The target is a GntR family regulatory protein from Geodermatophilus ruber.

Target sequence: MSPPGEGFPGGVPRGTWRSRVKVSGLPGPVVVVAAQLSCFAADDDATDVAMPPVRLLAEAAQIPARVVRRALSALVAAGWVALDTGPGYPVARFCIPRHAGPSPARRRPTPGARR

Starting minibinder sequence: HRLSKAQLRRFFKNMLKNKDKMAIIIRALPPKIAKTFIETYEKNGPQEAFMEAWIAMVREDEEEAAQ

A model of the two together, with the target as the first chain:
């Protein structure tokens, strides 16, 4: 039987995600916050990370907490991070938005990417 | 997805292999949470202490954002 989780396969491995964020064109502070967020994931194969406190990201990035909140909002709005809104501890899932394009695979996301 | 408490503990078990991350967490602790962190560390060990401090900091962030 399938040992991996069921339901939501989404998320991109951290290693791939990091590489794509660096060349994304996002503002510098946003890229820095994304990098620090990803550092809390378990390894390069992880597709998500337990959402760190804003103050922890601020300390890691050496950026004021208000700027970190804006950067996280920008990552969500741009489709680089998906947040779980259900009960339980929030998880940030690594995503590559449709507009970012593929890195080594120069292809678009499949037609299932709506909105 | 949401994380259960057990999944969150596993996350901290893996993360605590990285001393640089532990140091960043300790440096970020507010004074009130730092006091509880030391007590929990002594009573229940490092994994529980870091997890509880992390959760407490998230709660503070959520309270600030709700203003």
């Amino acid at each position: 039987m399938s040992p991996p989780g069921e339901g939501f396969p989404g998320g991109v491995p951290r290693g791939t995600w990091r590489s794509r964020v660096k060349v994304s064109g996002l503002p510098g502070p946003v890229v820095v916050v994304a990098a620090q967020l990803s550092c809390f994931a378990a390894d390069d194969d992880a597709t998500d990370v337990a959402m760190p406190p804003v103050r922890l990201l601020a300390e890691a990035a050496q950026i004021p907490a208000r700027v970190v909140r804006r950067a996280l909002s920008a990552l969500v709005a741009a489709g680089w991070v998906a947040l779980d809104t259900g009960p339980g501890y929030p998880v940030a899932r690594f995503c590559i938005p449709r507009h970012a394009g593929p890195s080594p695979a120069r292809r678009r996301p499949t037609p299932g990417a709506r909105r | 997805h949401r994380l259960s408490k057990a999944q969150l503990r596993r996350f901290f078990k893996n993360m605590l292999k990285n001393k640089d991350k532990m140091a960043i967490i300790i440096r970020a602790l507010p004074p009130k949470i730092a006091k509880t962190f030391i007590e929990t560390y002594e009573k229940n060990g490092p994994q529980e202490a870091f997890m509880e401090a992390w959760i407490a900091m998230v709660r503070e962030d959520e309270e600030e954002a709700a203003q």

All structures and changes in binding described here are computational predictions, and none has been confirmed by measurement.

The first mutant pairs K21L with V58Q, and together they have a neutral predicted influence on binding. In binder helix 2, Leu21 lies against target Cys39 and Phe40, as the lysine does. In helix 4, Gln58 keeps the valine's contacts with target Pro53 and Tyr89. Elsewhere, binder Phe11 and Met15 lose touch with target Phe40, and binder Trp54 loses its hydrogen bond to the backbone of target Met51, at no evident net cost. The starting design remains the parent, meaning the best design so far, from which each mutant is made.

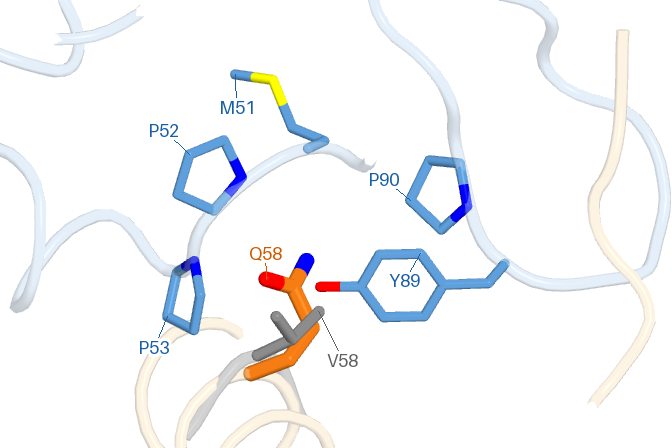
V58Q beside target Met51, Pro52, Pro53, Tyr89 and Pro90, with the old side chain gray, the new one orange and the target's residues blue. Throughout, dashed lines are the polar contacts of just the one model drawn; the text counts only contacts that most of the models share.

Following M57Y, the complex shows severely impaired binding in the prediction. The parent's Met57, in helix 4, rests against target Pro53 and Arg55. The mutant cannot be placed reliably on the target, so there are no new contacts to interpret. Perhaps a rigid aromatic ring does not fit a space that a flexible methionine can adapt to. Met57 stays.

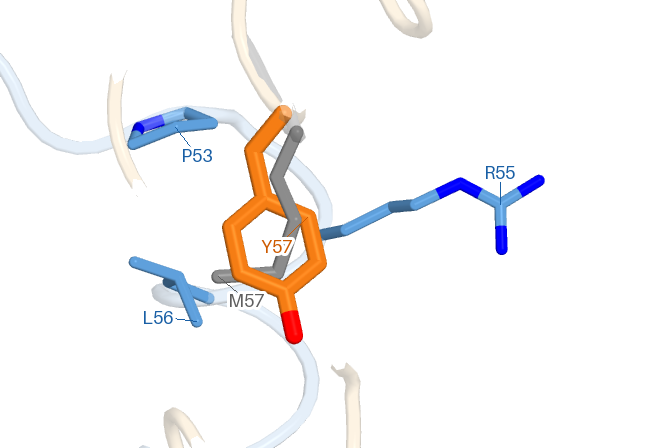
M57Y with target Pro53, Arg55 and Leu56.

Here's what V58P does to this binder: it sharply lowers predicted affinity. Val58 touches target Pro53 and Tyr89, whereas the mutant has no dependable bound arrangement. Proline lacks the backbone amide hydrogen that a helix needs, so it probably distorts helix 4 and disturbs the neighbouring interface residues too. The edit is dropped.

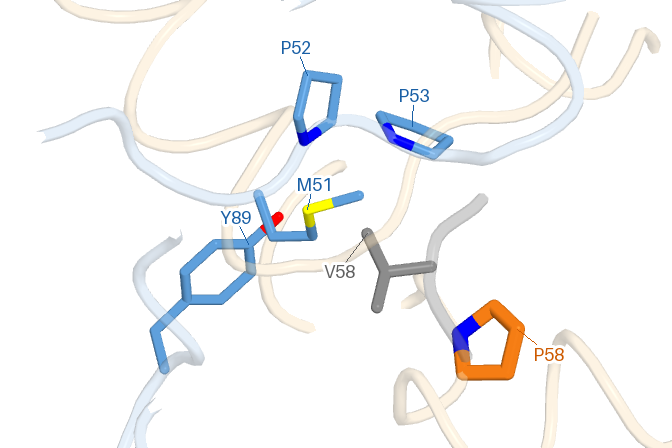
V58P, laid onto the parent's pose, with target Met51, Pro52, Pro53 and Tyr89.

D61E, farther along helix 4, is predicted to favor binding. Binder Asp61 lies against target Pro53 and Val54, hydrogen bonds to the Val54 backbone and forms a salt bridge with target Arg69. Glu61 gives up that bridge, keeps the rest and also reaches the backbone of target Arg55. The extra methylene seems to position the carboxylate better for accepting hydrogen bonds from backbone amides at the start of a target helix. This mutant becomes the parent.

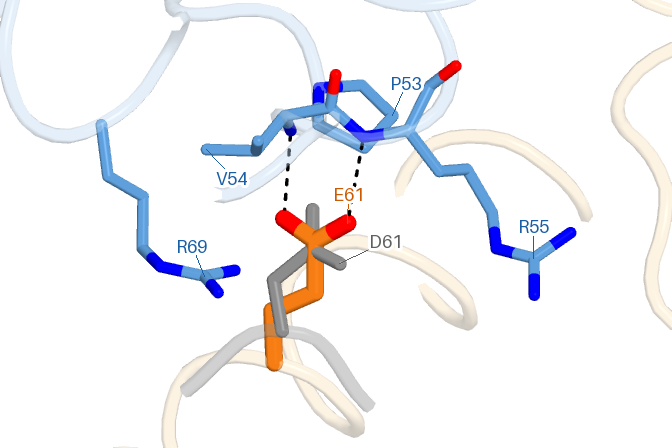
D61E with target Pro53, Val54, Arg55 and Arg69.

Following R27M, modelled binding is greatly impaired. Arg27, in binder helix 2, both leans on target Glu59 and forms a salt bridge with it. Methionine still touches the glutamate but has no charge to offer it. This suggests that the charge pairing is what matters here, and that a long side chain alone is no substitute. The parent keeps Arg27.

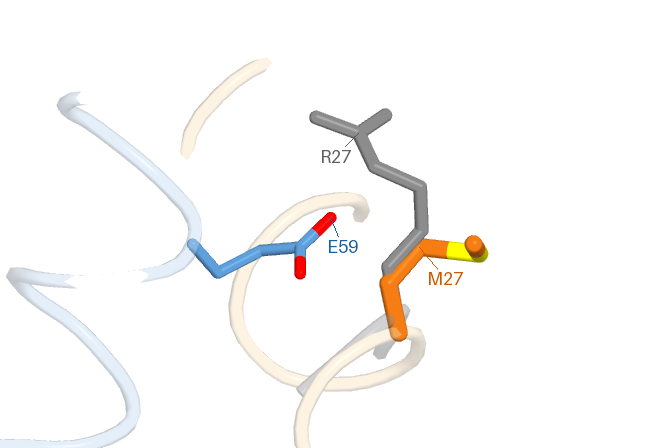
R27M with target Glu59.

The edit P30A lowers the binder's predicted affinity. Pro30, in the loop after helix 2, sits against target Arg55, which the smaller alanine only grazes. Binder Glu60 gains a salt bridge to that arginine, but this does not make up the difference. Proline may contribute both the contact surface of its ring and a restraint on the loop's shape, and it is retained.

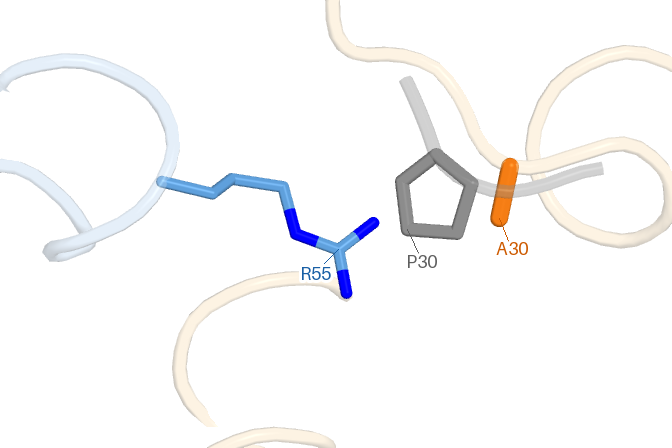
P30A with target Arg55.

V58F, on the binding face of helix 4, favors binding in the model. In the current parent, Val58 touches only target Pro53, while Phe58 extends to target Tyr89 and Pro90 as well. Aromatic rings pack well against proline and tyrosine, so the likely benefit is a broader nonpolar contact bridging two target loops, which neither glutamine nor proline would be expected to supply. Phe58 joins Glu61 in the parent.

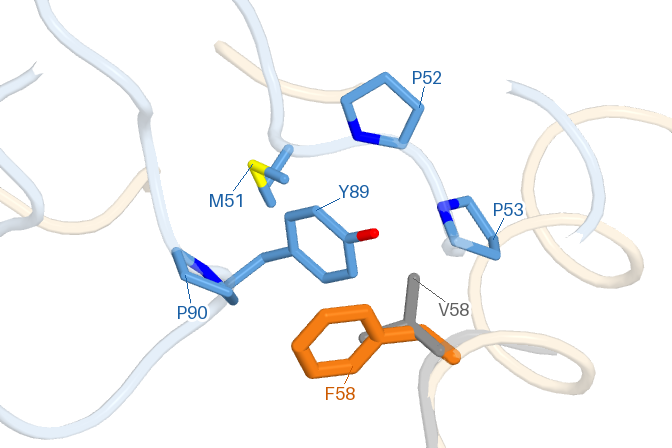
V58F with target Met51, Pro52, Pro53, Tyr89 and Pro90.

Following E61R, the complex is predicted to show impaired binding. Binder Arg61 still touches target Val54, but loses the glutamate's contact with Pro53 and its hydrogen bonds to the Val54 and Arg55 backbone. It also brings positive charge close to target Arg69. Lost bonds and repulsion plausibly combine, although other contacts shift too: binder Ala28 loses a backbone hydrogen bond to target Arg55, while binder Glu60 gains a salt bridge there. Glu61 stays.

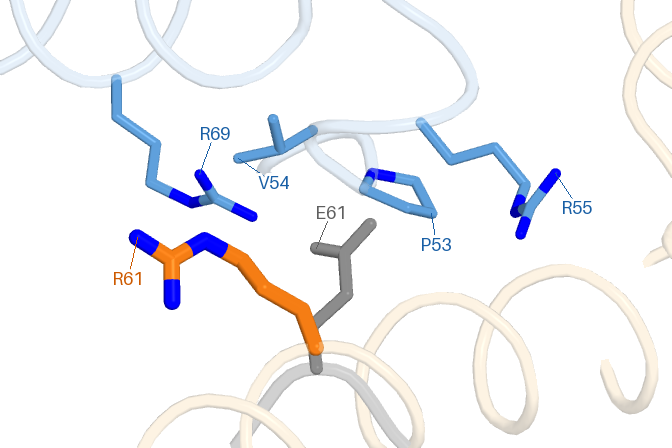
E61R with target Pro53, Val54, Arg55 and Arg69.

Here's what P30Y does: it lowers computed affinity by a wide margin. The parent's proline fits against target Arg55, but the tyrosine mutant yields no trustworthy complex, so contacts cannot explain the result. Since both a smaller and a larger replacement fare worse, the binder loop may depend on proline's particular shape. The parent is unchanged.

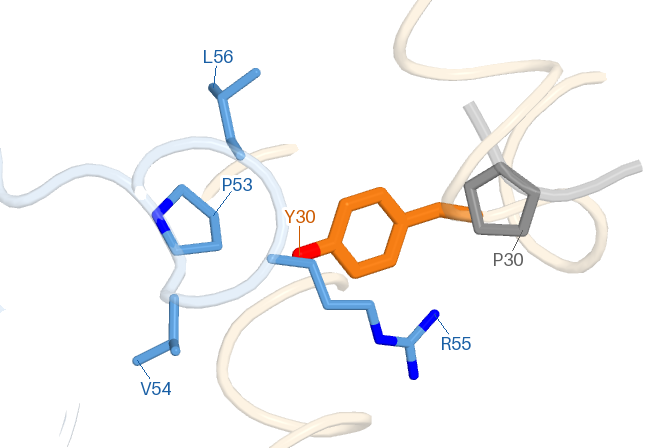
P30Y with target Pro53, Val54, Arg55 and Leu56.

K21L, this time on its own, has a neutral influence on predicted binding. Lysine and leucine at this helix 2 position both contact target Cys39 and Phe40. The lysine presumably works through the hydrocarbon part of its side chain, which leucine can replace, with its charge adding little against this nonpolar patch. With no clear gain, the parent keeps Lys21.

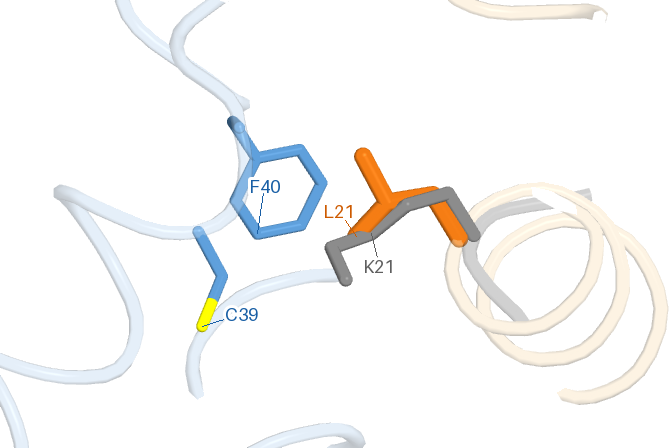
K21L with target Cys39 and Phe40.

Following I24K and M57I together, binding is predicted to be much weaker. In binder helix 2, Ile24 contacts target Glu59 and Ala60, while Lys24 keeps only Ala60. In helix 4, Ile57 preserves the methionine's contacts with target Pro53 and Arg55 but no longer reaches Leu56. A charge in a snug site could be costly, as could a shorter, branched side chain at 57, but this mutant cannot separate the two effects. Neither edit is kept.

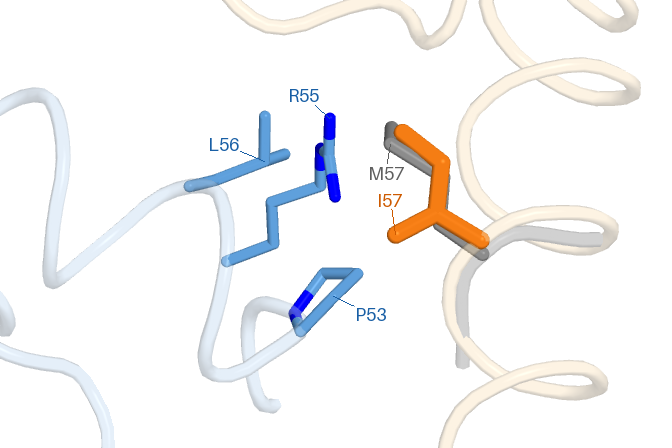
M57I with target Pro53, Arg55 and Leu56.

Combining F11L with E61K keeps predicted affinity about the same. Phe11, in binder helix 1, lies on target Val49 and Ala50, whereas Leu11 only brushes Ala50. Binder Lys61 loses the glutamate's backbone hydrogen bonds and finds no lasting partner. Among other shifts, binder Ile24 and Ala28 gain contact with target Leu56, and binder Glu60 pairs with target Arg55.

These gains may compensate, but the contacts do not really explain the tie. It warns against treating Glu61 as indispensable, or blaming the E61R result on lost hydrogen bonds alone. The parent stays as it is.

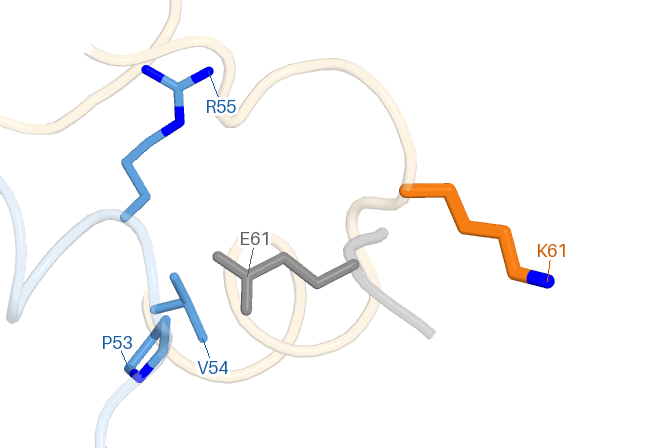
E61K with target Pro53, Val54 and Arg55.

I25W, within binder helix 2, strongly disfavors binding in the prediction. Ile25 rests on target Leu56, and tryptophan keeps that contact while adding target Phe40. However, binder Lys21 comes away from target Cys39 and Phe40, and binder Phe58 from target Pro53. The bulky indole appears to wedge the surfaces apart, gaining a local contact at the expense of the wider fit. The edit is discarded.

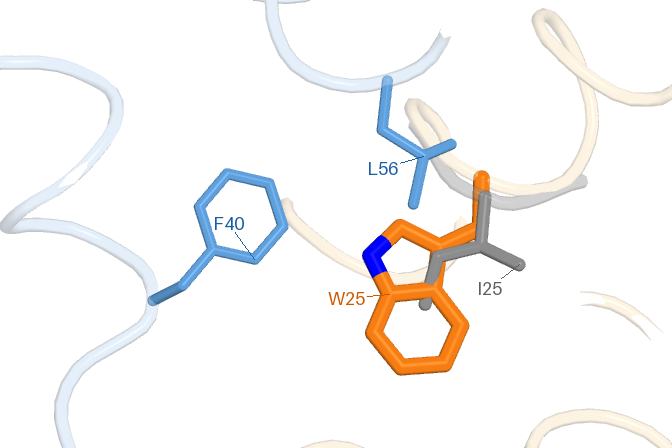
I25W with target Phe40 and Leu56.

Following K21I, the modelled complex shows essentially unchanged binding. Binder Ile21 keeps the lysine's contact with target Phe40 but not with Cys39, and binder Ile24 picks up target Leu56. Taken with K21L, this suggests that position 21 accepts various side chains offering some aliphatic surface. Lys21 remains in the parent.

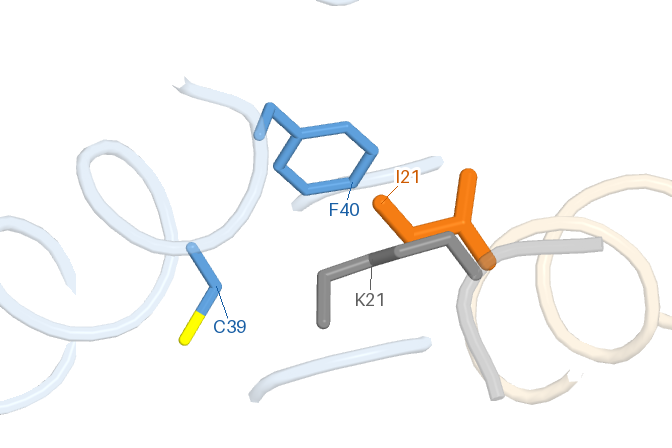
K21I with target Cys39 and Phe40.

Here's what I25K does to the binder: it greatly lowers expected affinity. The isoleucine's contact with target Leu56 disappears, and lysine settles on nothing in its place. Binder Lys21 also loses target Phe40, and binder Ile24 loses target Glu59 and Ala60. A charged group is probably ill suited to this nonpolar spot and, given I25W, size seems to matter as well. Ile25 is retained.

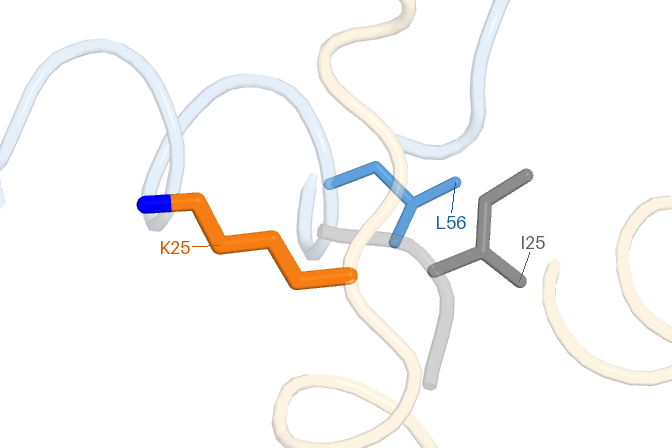
I25K with target Leu56.

N14K and M15L, neighbours in binder helix 1, together favor predicted binding. Position 14 has only a glancing contact with target Ala42, whether it is asparagine or lysine. Met15 scarcely reaches target Phe40 in the current parent, while Leu15 sits against the ring. Better nonpolar packing is a reasonable explanation, but neither edit is tested alone, so the credit belongs to the pair. Both enter the parent.

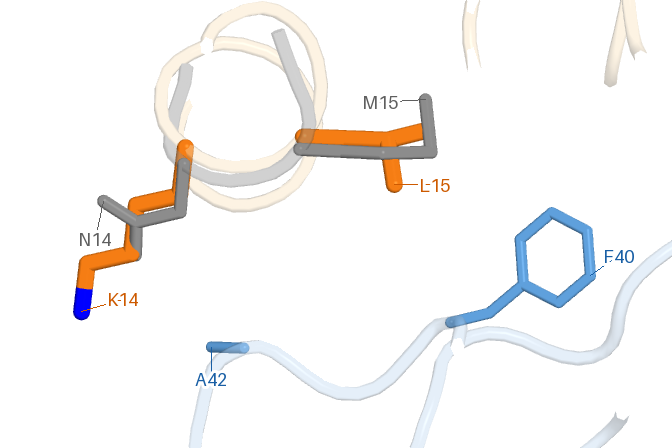
N14K and M15L with target Phe40 and Ala42.

Following I24V, computed binding is about the same. Binder Val24 contacts target Leu56, Glu59 and Ala60, just as Ile24 does in this parent. Both side chains are nonpolar and branch near the backbone, and isoleucine's extra carbon apparently adds little. The parent keeps Ile24.

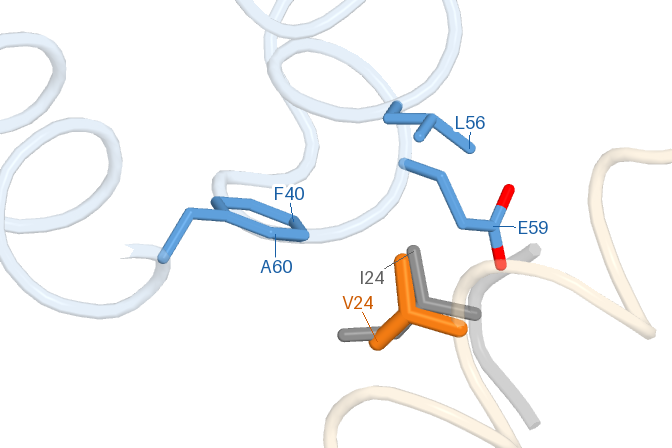
I24V with target Phe40, Leu56, Glu59 and Ala60.

The best design overall carries N14K, M15L, V58F and D61E. It is predicted to bind far better than the starting design, and its interface is modelled with confidence.

Final sequence: HRLSKAQLRRFFKKLLKNKDKMAIIIRALPPKIAKTFIETYEKNGPQEAFMEAWIAMFREEEEEAAQ

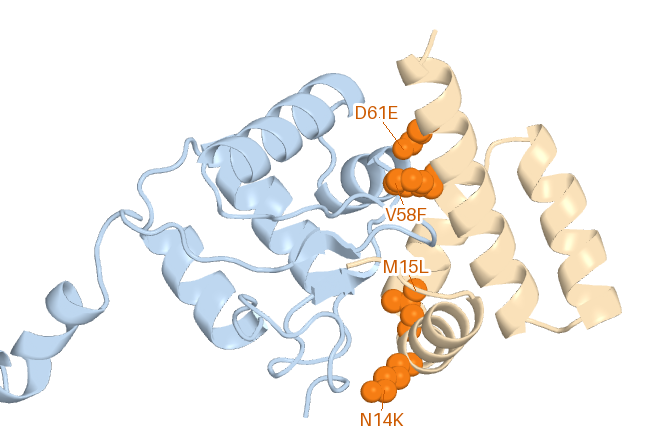
The whole final complex, with the target pale blue, the binder pale orange and the side chains that differ from the start as orange spheres.

For this target, the predictions favor a largely nonpolar binding face with well-placed polar contacts. In binder helix 4, Trp54 lies among target Phe40, Ala50 to Pro53, Leu56 and Tyr89, and hydrogen bonds to Tyr89 and the Met51 backbone. Binder His1, Arg2 and Leu3 run along the target stretch from Asp84 to Val91, while binder Leu8 and Ile55 also meet Tyr89. None of these binder positions is edited, so their importance is inferred from the structure alone.

Among the edited binder positions, the predictions favor an aromatic ring at 58 against target Pro53, Tyr89 and Pro90, and glutamate over aspartate or arginine at 61, facing the backbone of target Val54 and Arg55. They also favor a flexible methionine at 57, a medium-sized nonpolar residue at 25 against target Leu56, arginine at 27 opposite target Glu59, proline at 30 against target Arg55, and Lys14 together with Leu15. Position 21 tolerates leucine or isoleucine, and position 24 tolerates valine. The predictions argue against proline at 58, tyrosine at 57, alanine or tyrosine at 30, great bulk or a positive charge at 25, loss of the charge at 27, and Lys24 combined with Ile57.